A nanobody against a bacterial signal recognition particle protein

A methionine sits on a helix of the target, one turn from a tryptophan, in a patch of greasy side chains bordered by charged and polar ones. The target is a bacterial protein annotated as part of the RNA signal recognition particle, and the binder is a nanobody of 113 residues. Every structure here is computed, and each effect comes from a model's rating of the interface, with nothing measured.

The target sequence is MSYVDFFALPLPKGNEERYRQMAEIFKTVMREHGLLRYCEAVADDVPRGEVTDFYRAVAATEEETVVAAYALWPDKETRDLAWQRGMQDPRFGGPDEFASVFDGKRMFWGGFKPIVEYEAEQAK

The starting nanobody is QVQLQESGGGLVQAGGSLRLSCAASGNTSSLYFMGWYRQAPGKEREFVAAINRDGIAGYADSVKGRFTISRDNAKNTVYLQMNSLKPEDTAVYYCASIFKGYWGQGTQVTVSS

The predicted pose of the binder on its target:
Amino acid sequence: MSYVDFFALPLPKGNEERYRQMAEIFKTVMREHGLLRYCEAVADDVPRGEVTDFYRAVAATEEETVVAAYALWPDKETRDLAWQRGMQDPRFGGPDEFASVFDGKRMFWGGFKPIVEYEAEQAK
Amino acid sequence: QVQLQESGGGLVQAGGSLRLSCAASGNTSSLYFMGWYRQAPGKEREFVAAINRDGIAGYADSVKGRFTISRDNAKNTVYLQMNSLKPEDTAVYYCASIFKGYWGQGTQVTVSS
Repeated sequence: MSYVDFFALPLPKGNEERYRQMAEIFKTVMREHGLLRYCEAVADDVPRGEVTDFYRAVAATEEETVVAAYALWPDKETRDLAWQRGMQDPRFGGPDEFASVFDGKRMFWGGFKPIVEYEAEQAK
Repeated sequence: QVQLQESGGGLVQAGGSLRLSCAASGNTSSLYFMGWYRQAPGKEREFVAAINRDGIAGYADSVKGRFTISRDNAKNTVYLQMNSLKPEDTAVYYCASIFKGYWGQGTQVTVSS
């Protein structure tokens, strides 16, 4: 059974290119450790809610957008090892670099067990 | 909203051992990835070791085999056992929440020959 990490974070609008570069490094490193799929997405058509929404969930300001992301792994063991090995990779940035791009205190994430999955058949 | 406090630094002879502690207080449930970093005079802060909530650890090549990171989630404390210390291990050692941006104040480790 596959395993997925979901992330959400507020991103200063001026930092989108810096964030993209960080995400490219994450993708490169984690592909070496069993990453199956990965997506970083910036808000485009995200509605406001009466109770909650993506913007409130990360306390985004008017000067920020929201990023939603996921990483798919073959299982939790592979995911746990990949994170540990990624953290020691010299290409992977440290806490100061992350803090310079977005406020990590308002980021949240977690690991989830998929209960329904679908993958469309690719056309040939 | 989270405070990190290091302790256990000091002066030790080469070949000796020290055990660093990092006590976390405040809203500690968000502290999944914790790490140790160090900064020698005139150098950039460098990665030493990291550990996830489940105890899976990783190390910089320069300390692998000599240092062990561990954590006690019930005490909200992260440890760094440093064995076979060398003069080049001399630095201020910092505890950090790797993605949340919390840093401790640092603890000095000095290894004399």

Numbering runs sequentially along each chain, without an antibody numbering scheme. The methionine is the target's Met87, and its neighbour is Trp83. At the outset, the binder's Phe33 and Phe99 meet this patch, CDR2 lies along the target's Asp80, Gln84 and Gln88, and framework residues reach the target's Pro95 and Asp96. Every edit is to the binder, and each variant is built on the running best, initially the starting design.

Assuming the binder acquires K100N, the complex is predicted to be about as stable as before. In CDR3, Lys100 rests against the target's Lys105 and hydrogen-bonds to the backbone of its Met107. Asparagine replaces these contacts with a backbone-to-backbone bond to Lys105. Elsewhere, the binder's Arg45 gains a salt bridge to the target's Asp96, while its Phe99 loses touch with the target's Phe92. The changes seem to cancel, and Lys100 stays.

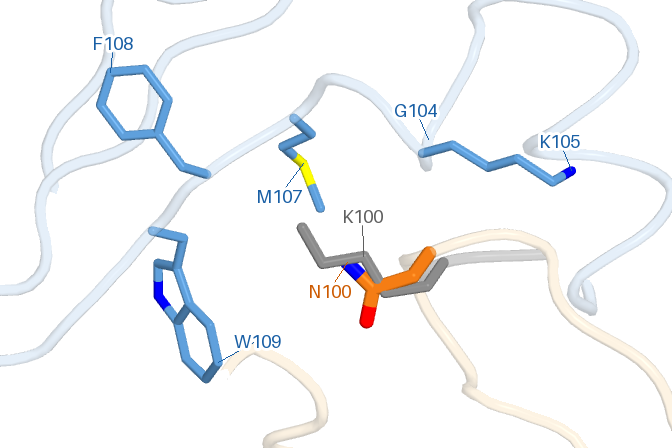
K100N near the target's Lys105 and Met107, with the old side chain gray, the new one orange and target residues blue. Dashes in these pictures mark polar contacts in a single prediction; the text follows the consensus of the predictions, so the two can differ.

With F99Y, predicted affinity falls sharply. Phe99 of CDR3 nestles among the target's Trp83, Phe92, Phe98 and Met107, and with tyrosine the model cannot place the binder reliably. The only addition is a hydroxyl, which suggests that this hydrophobic pocket lacks either room or a partner for a polar group.

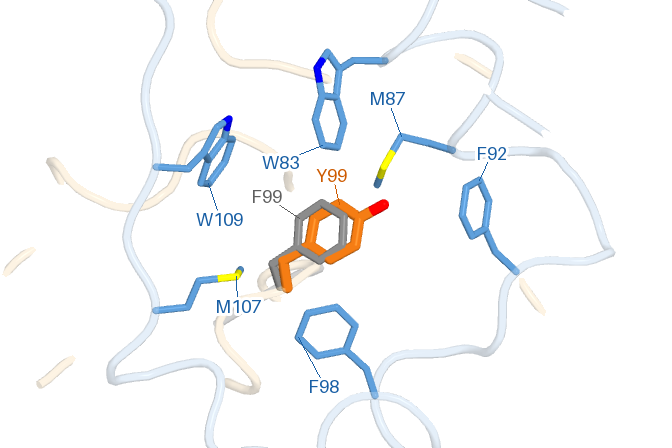
F99Y among the target's Trp83, Met87, Phe92, Phe98, Met107 and Trp109.

The variant carrying Y32S and A57P is classed as strongly affinity-reducing in the prediction. Tyr32 of CDR1 lies against the target's Trp109 and hydrogen-bonds to its Arg79, while the backbone of Ala57 in CDR2 bonds to the target's Gln84. Serine removes the ring, and proline constrains the backbone. Either could be responsible, and no dependable structure emerges to separate them.

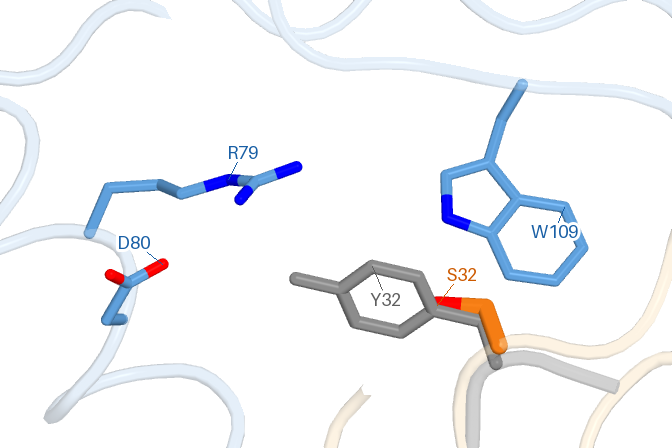
Y32S beside the target's Arg79, Asp80 and Trp109.

With G58H, the binder is expected to bind far more weakly than the running best. Gly58 of CDR2 only grazes the target's Gln84 and Gln88, yet histidine leaves the binding geometry uncertain. Glycine may allow CDR2 to approach the helix closely, so a position with little contact can still have no space to spare.

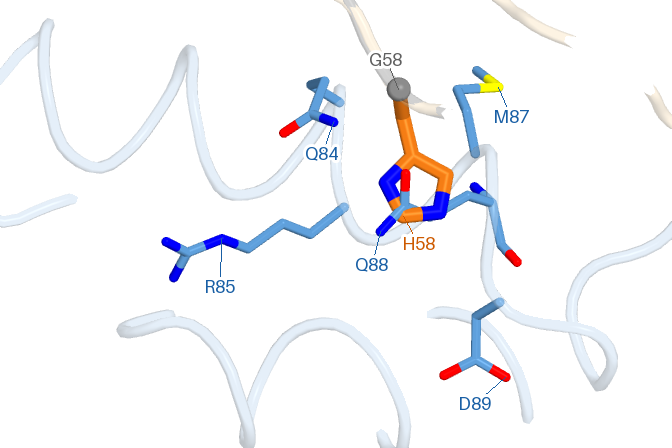
G58H laid onto the earlier design's pose, near the target's Gln84, Met87 and Gln88.

If the binder takes on S97T and F99D, the modelled complex becomes much less stable. Ser97 of CDR3 merely brushes the target's Pro95, whereas Phe99 fills the hydrophobic pocket. The variant has no trustworthy placement. Burying a carboxylate is costly, so aspartate is the likelier cause, although the threonine is not tested alone.

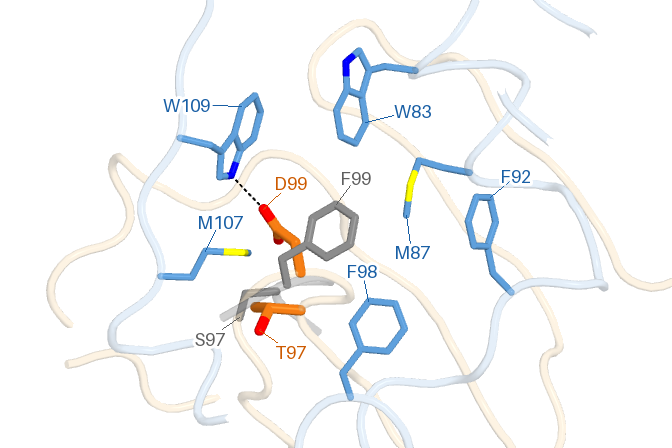
F99D and S97T, with the target's Trp83, Met87, Phe92, Phe98, Met107 and Trp109.

Computed affinity after D54E is reduced. Asp54 of CDR2 has mixed surroundings: it forms a salt bridge with the target's Lys76 but also sits near the like charge of its Asp80. Glutamate keeps the charge and lengthens its reach, which may upset the bridge without relieving the repulsion. The model is too unsure of the structure to confirm this.

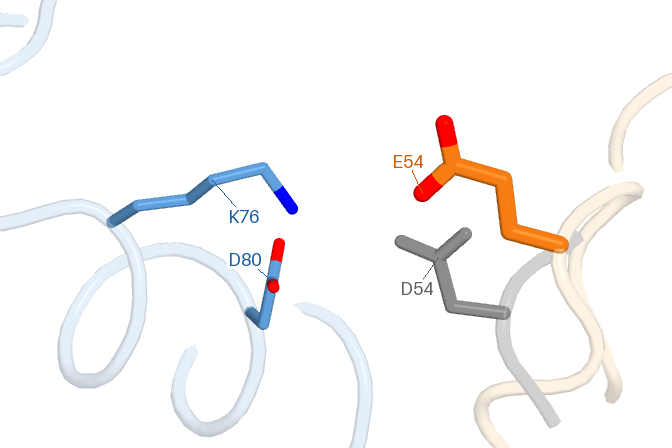
D54E near the target's Lys76 and Asp80.

The pair D54H and I56L is predicted to be strongly affinity-enhancing. His54 makes no consistent contact, so both the bridge to the target's Lys76 and the repulsion from its Asp80 disappear. Also in CDR2, Leu56 lies against the target's Asp80 and Gln84 as isoleucine did, and the binder's Lys100 gains a backbone hydrogen bond to the target's Lys105. Shedding the acid may be worth more than the salt bridge, or leucine may simply fit better. Both edits enter the running best.

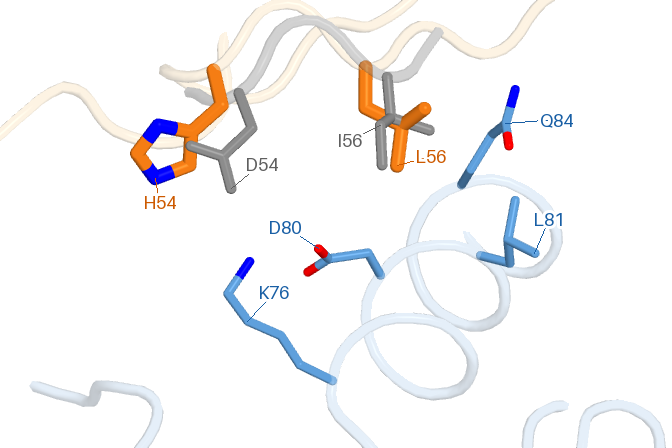
I56L and D54H, with the target's Lys76, Asp80, Leu81 and Gln84.

Given K100W and Y102A, the binder is computed to bind much more weakly than the running best. Lys100 hydrogen-bonds with the target's Lys105 and Met107, and its CDR3 neighbour Tyr102 leans on Lys105. The variant adds bulk at one position and strips a ring from the other, and it finds no convincing fit. Since asparagine is tolerated at 100, losing the lysine is probably not the whole explanation.

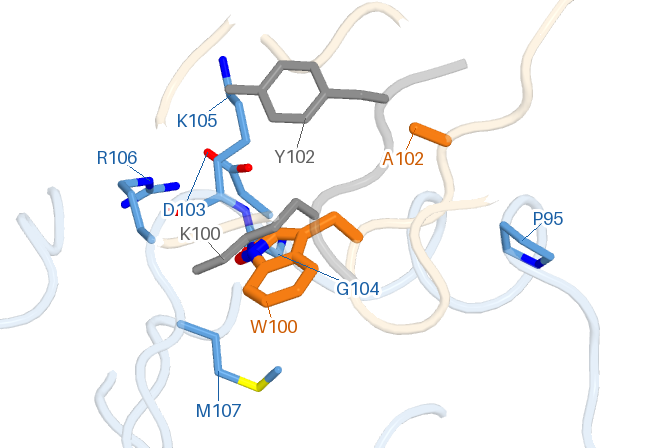
K100W and Y102A near the target's Pro95 and its stretch from Asp103 to Met107.

Should the binder acquire A57I and I98V, the complex is expected to be far less stable. Ala57 bonds to the target's Gln84 through its backbone, and Ile98 of CDR3 touches the target's Met87. A branched side chain at 57 might crowd that bond, while the shorter valine might pull away from the methionine. With the arrangement unresolved, both remain guesses.

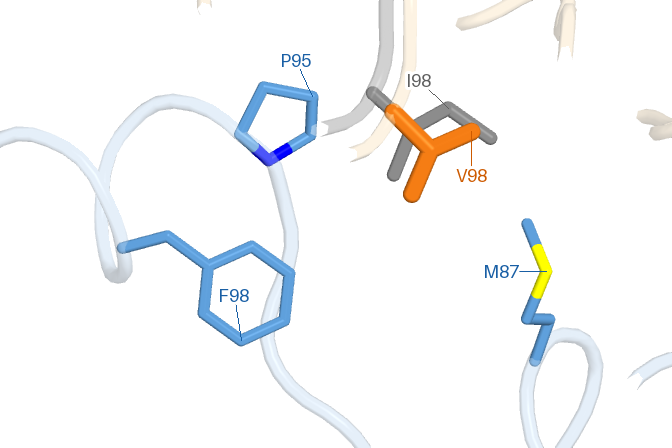
I98V beside the target's Met87, Pro95 and Phe98.

After Y59D and A96L, predicted affinity drops. In CDR2, Tyr59 makes a backbone hydrogen bond to the target's Gln88, which aspartate hardly reaches. At the base of CDR3, Leu96 presses against the target's Pro95, where alanine made only glancing contact. However, the binder's Trp103 loses its packing and hydrogen bond with the target's Asp96, and its Phe99 parts from the target's Phe92. One new contact appears not to pay for these losses.

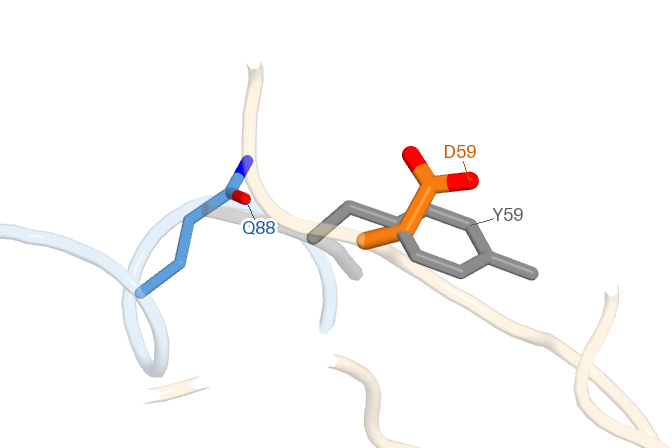
Y59D beside the target's Gln88.

The single edit Y32Q is classed as strongly affinity-reducing by the model. Glutamine still lies against the target's Trp109, as tyrosine does in the running best. The binder's Ile98 gains contact with the target's Pro95, while its Lys100 loses the backbone bond to the target's Lys105. These shifts do not readily explain so large a fall. A flexible amide may be a poorer partner for tryptophan than a broad aromatic ring.

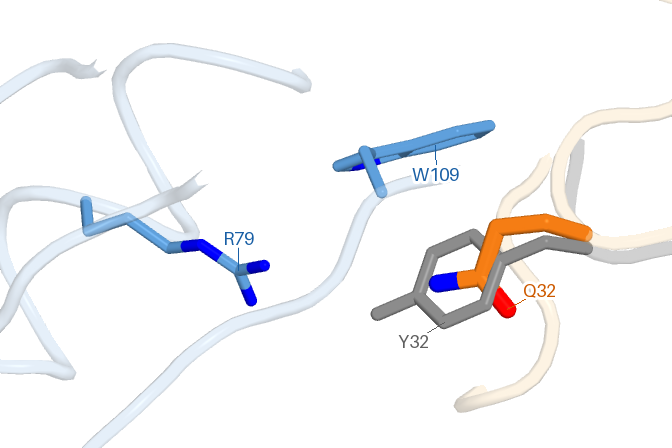
Y32Q near the target's Arg79 and Trp109.

With F33I and Y59N, the binder is predicted to hold on far more weakly than the running best. Phe33 of CDR1 spans the target's Trp83, Met87 and Trp109, a surface that the smaller isoleucine would probably struggle to cover. Asparagine could in principle keep the backbone bond from position 59 to the target's Gln88, but the model settles on no clear structure, and the two effects cannot be separated.

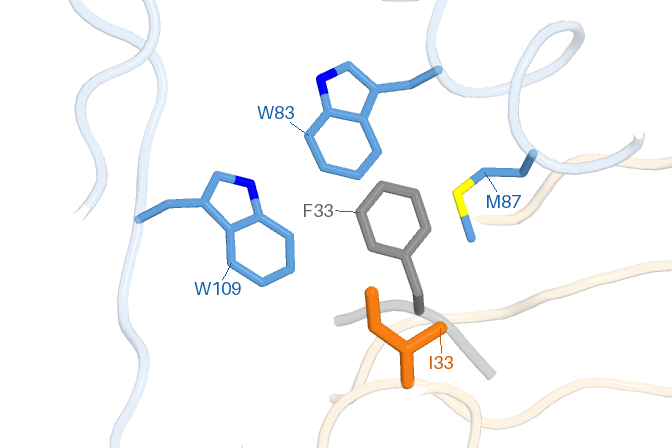
F33I among the target's Trp83, Met87 and Trp109.

Assuming the binder gains Y32L and A57T, the computed complex is much less stable, and its geometry is in doubt. Leucine offers the target's Trp109 a hydrophobic partner without a flat ring, and threonine adds a branch beside the backbone bond to the target's Gln84. The result is consistent with a preference for an aromatic at 32, a small residue at 57, or both.

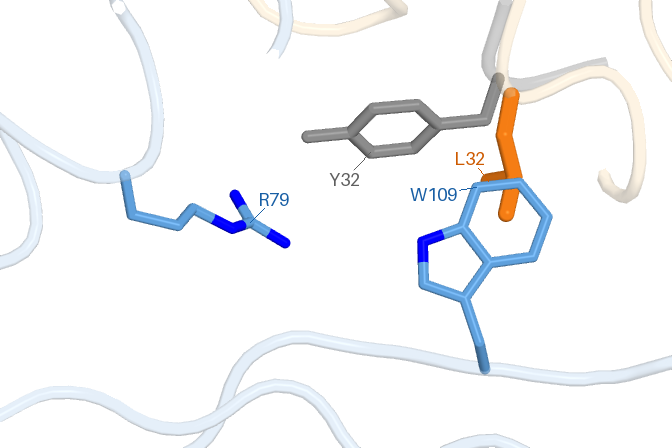
Y32L laid onto the earlier design's pose, near the target's Arg79 and Trp109.

Modelled affinity after A50V is improved. In the running best, Ala50 of CDR2 only skims the target's Met87, and valine makes firm contact with it. The added methyl groups plausibly fill a small gap beside the methionine without introducing a polar group. Because the edit stands alone, the gain belongs to it, and Val50 is carried forward.

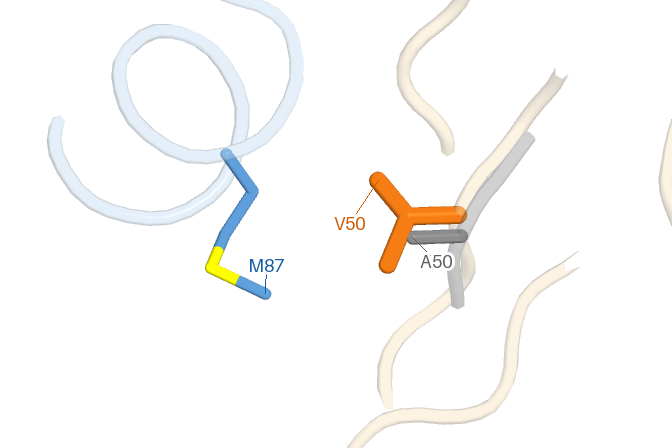
A50V beside the target's Met87.

Together, L56M and S97D are predicted to be affinity-enhancing. Met56 lies along the target's Asp80, Leu81 and Gln84, as leucine does by this stage, and Asp97 is as marginal to the target's Pro95 as serine was. Next door, the binder's Ile98 gains contact with Pro95. Flexible methionine may follow the helix better, or aspartate may adjust CDR3, but the contacts do not decide the matter. Both edits join the running best.

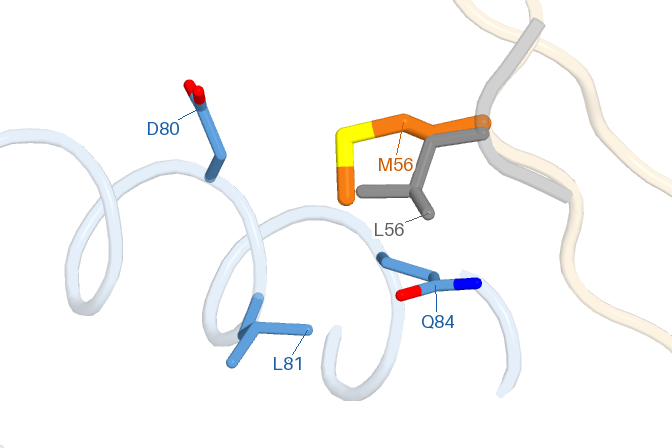
L56M against the target's Asp80, Leu81 and Gln84.

Carrying Y59K and F99L, the binder is expected to bind much more weakly than the running best. Phe99 now touches the target's Trp83, Met87, Phe98, Met107 and Trp109, and Tyr59 still bonds to the target's Gln88. No reliable complex is found for the variant. Leucine is hydrophobic but may lack the size and shape for this pocket, though the lysine could also contribute.

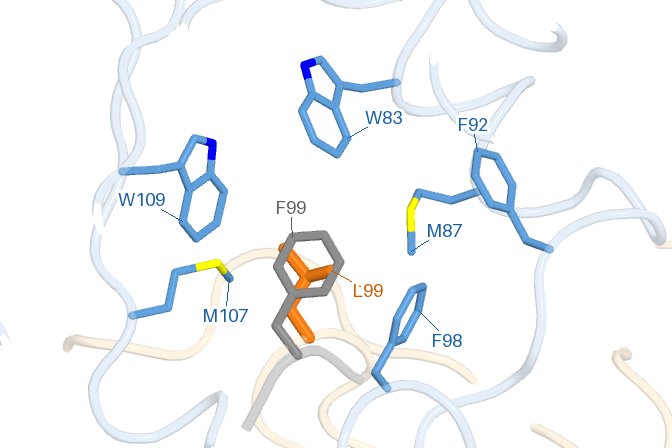
F99L among the target's Trp83, Met87, Phe92, Phe98, Met107 and Trp109.

If the binder acquires Y32L and G58R, the predicted complex is far less stable, with no well-defined docking. Leucine again removes the ring beside the target's Trp109, and arginine puts a long side chain where glycine skirts the target's Gln84 and Gln88. Other substitutions at each position are damaging alone, so both edits may play a part.

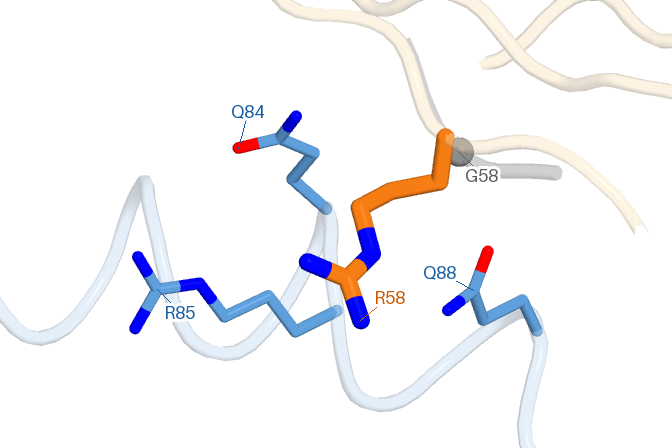
G58R near the target's Gln84, Arg85 and Gln88.

The best design overall carries A50V, D54H, I56M and S97D relative to the start. It is predicted to bind far better than the starting nanobody, and its interface is modelled with confidence.

Its sequence is QVQLQESGGGLVQAGGSLRLSCAASGNTSSLYFMGWYRQAPGKEREFVAVINRHGMAGYADSVKGRFTISRDNAKNTVYLQMNSLKPEDTAVYYCADIFKGYWGQGTQVTVSS

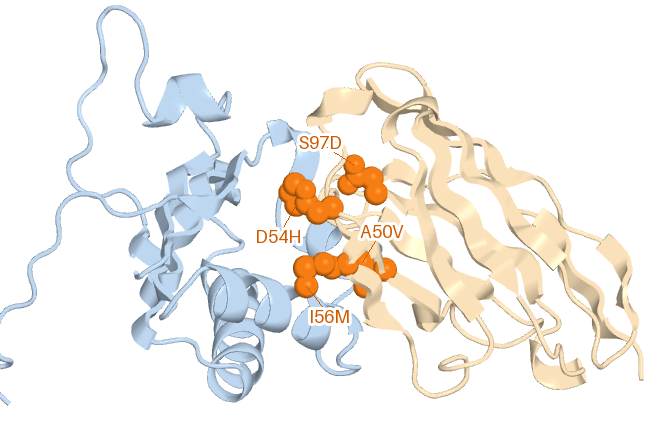
The final complex, with the target pale blue, the binder pale orange and side chains that differ from the start as orange spheres.

The predictions favor a close hydrophobic fit around the target's Trp83, Met87 and Trp109. The binder supplies it with Phe33 and Phe99, supported by Tyr32 against Trp109 and by Val50 and Ile98 against Met87. The clearest single-edit evidence supports phenylalanine over tyrosine at 99, tyrosine over glutamine at 32, and valine over alanine at 50. Every variant that gives up the ring at 32, 33 or 99 fares much worse, though most carry a second edit.

Along the target's helix, the predictions favor glycine at binder position 58, with Ala57 and Tyr59 keeping their backbone bonds to the target's Gln84 and Gln88. They also favor a hydrophobic chain at 56 and a non-acidic residue at 54, near the target's Asp80, although this evidence comes from paired edits. At the edges, the binder's Tyr37 and Trp103 cover the target's Pro95, Trp103 bonds to the target's Asp96, and Tyr102 meets the target's Lys105, while position 100 accepts lysine or asparagine. The changes to avoid, on these predictions, are polar groups at 99, smaller replacements for the central aromatics, added bulk at 57 or 58, and new contacts that come at the expense of established ones.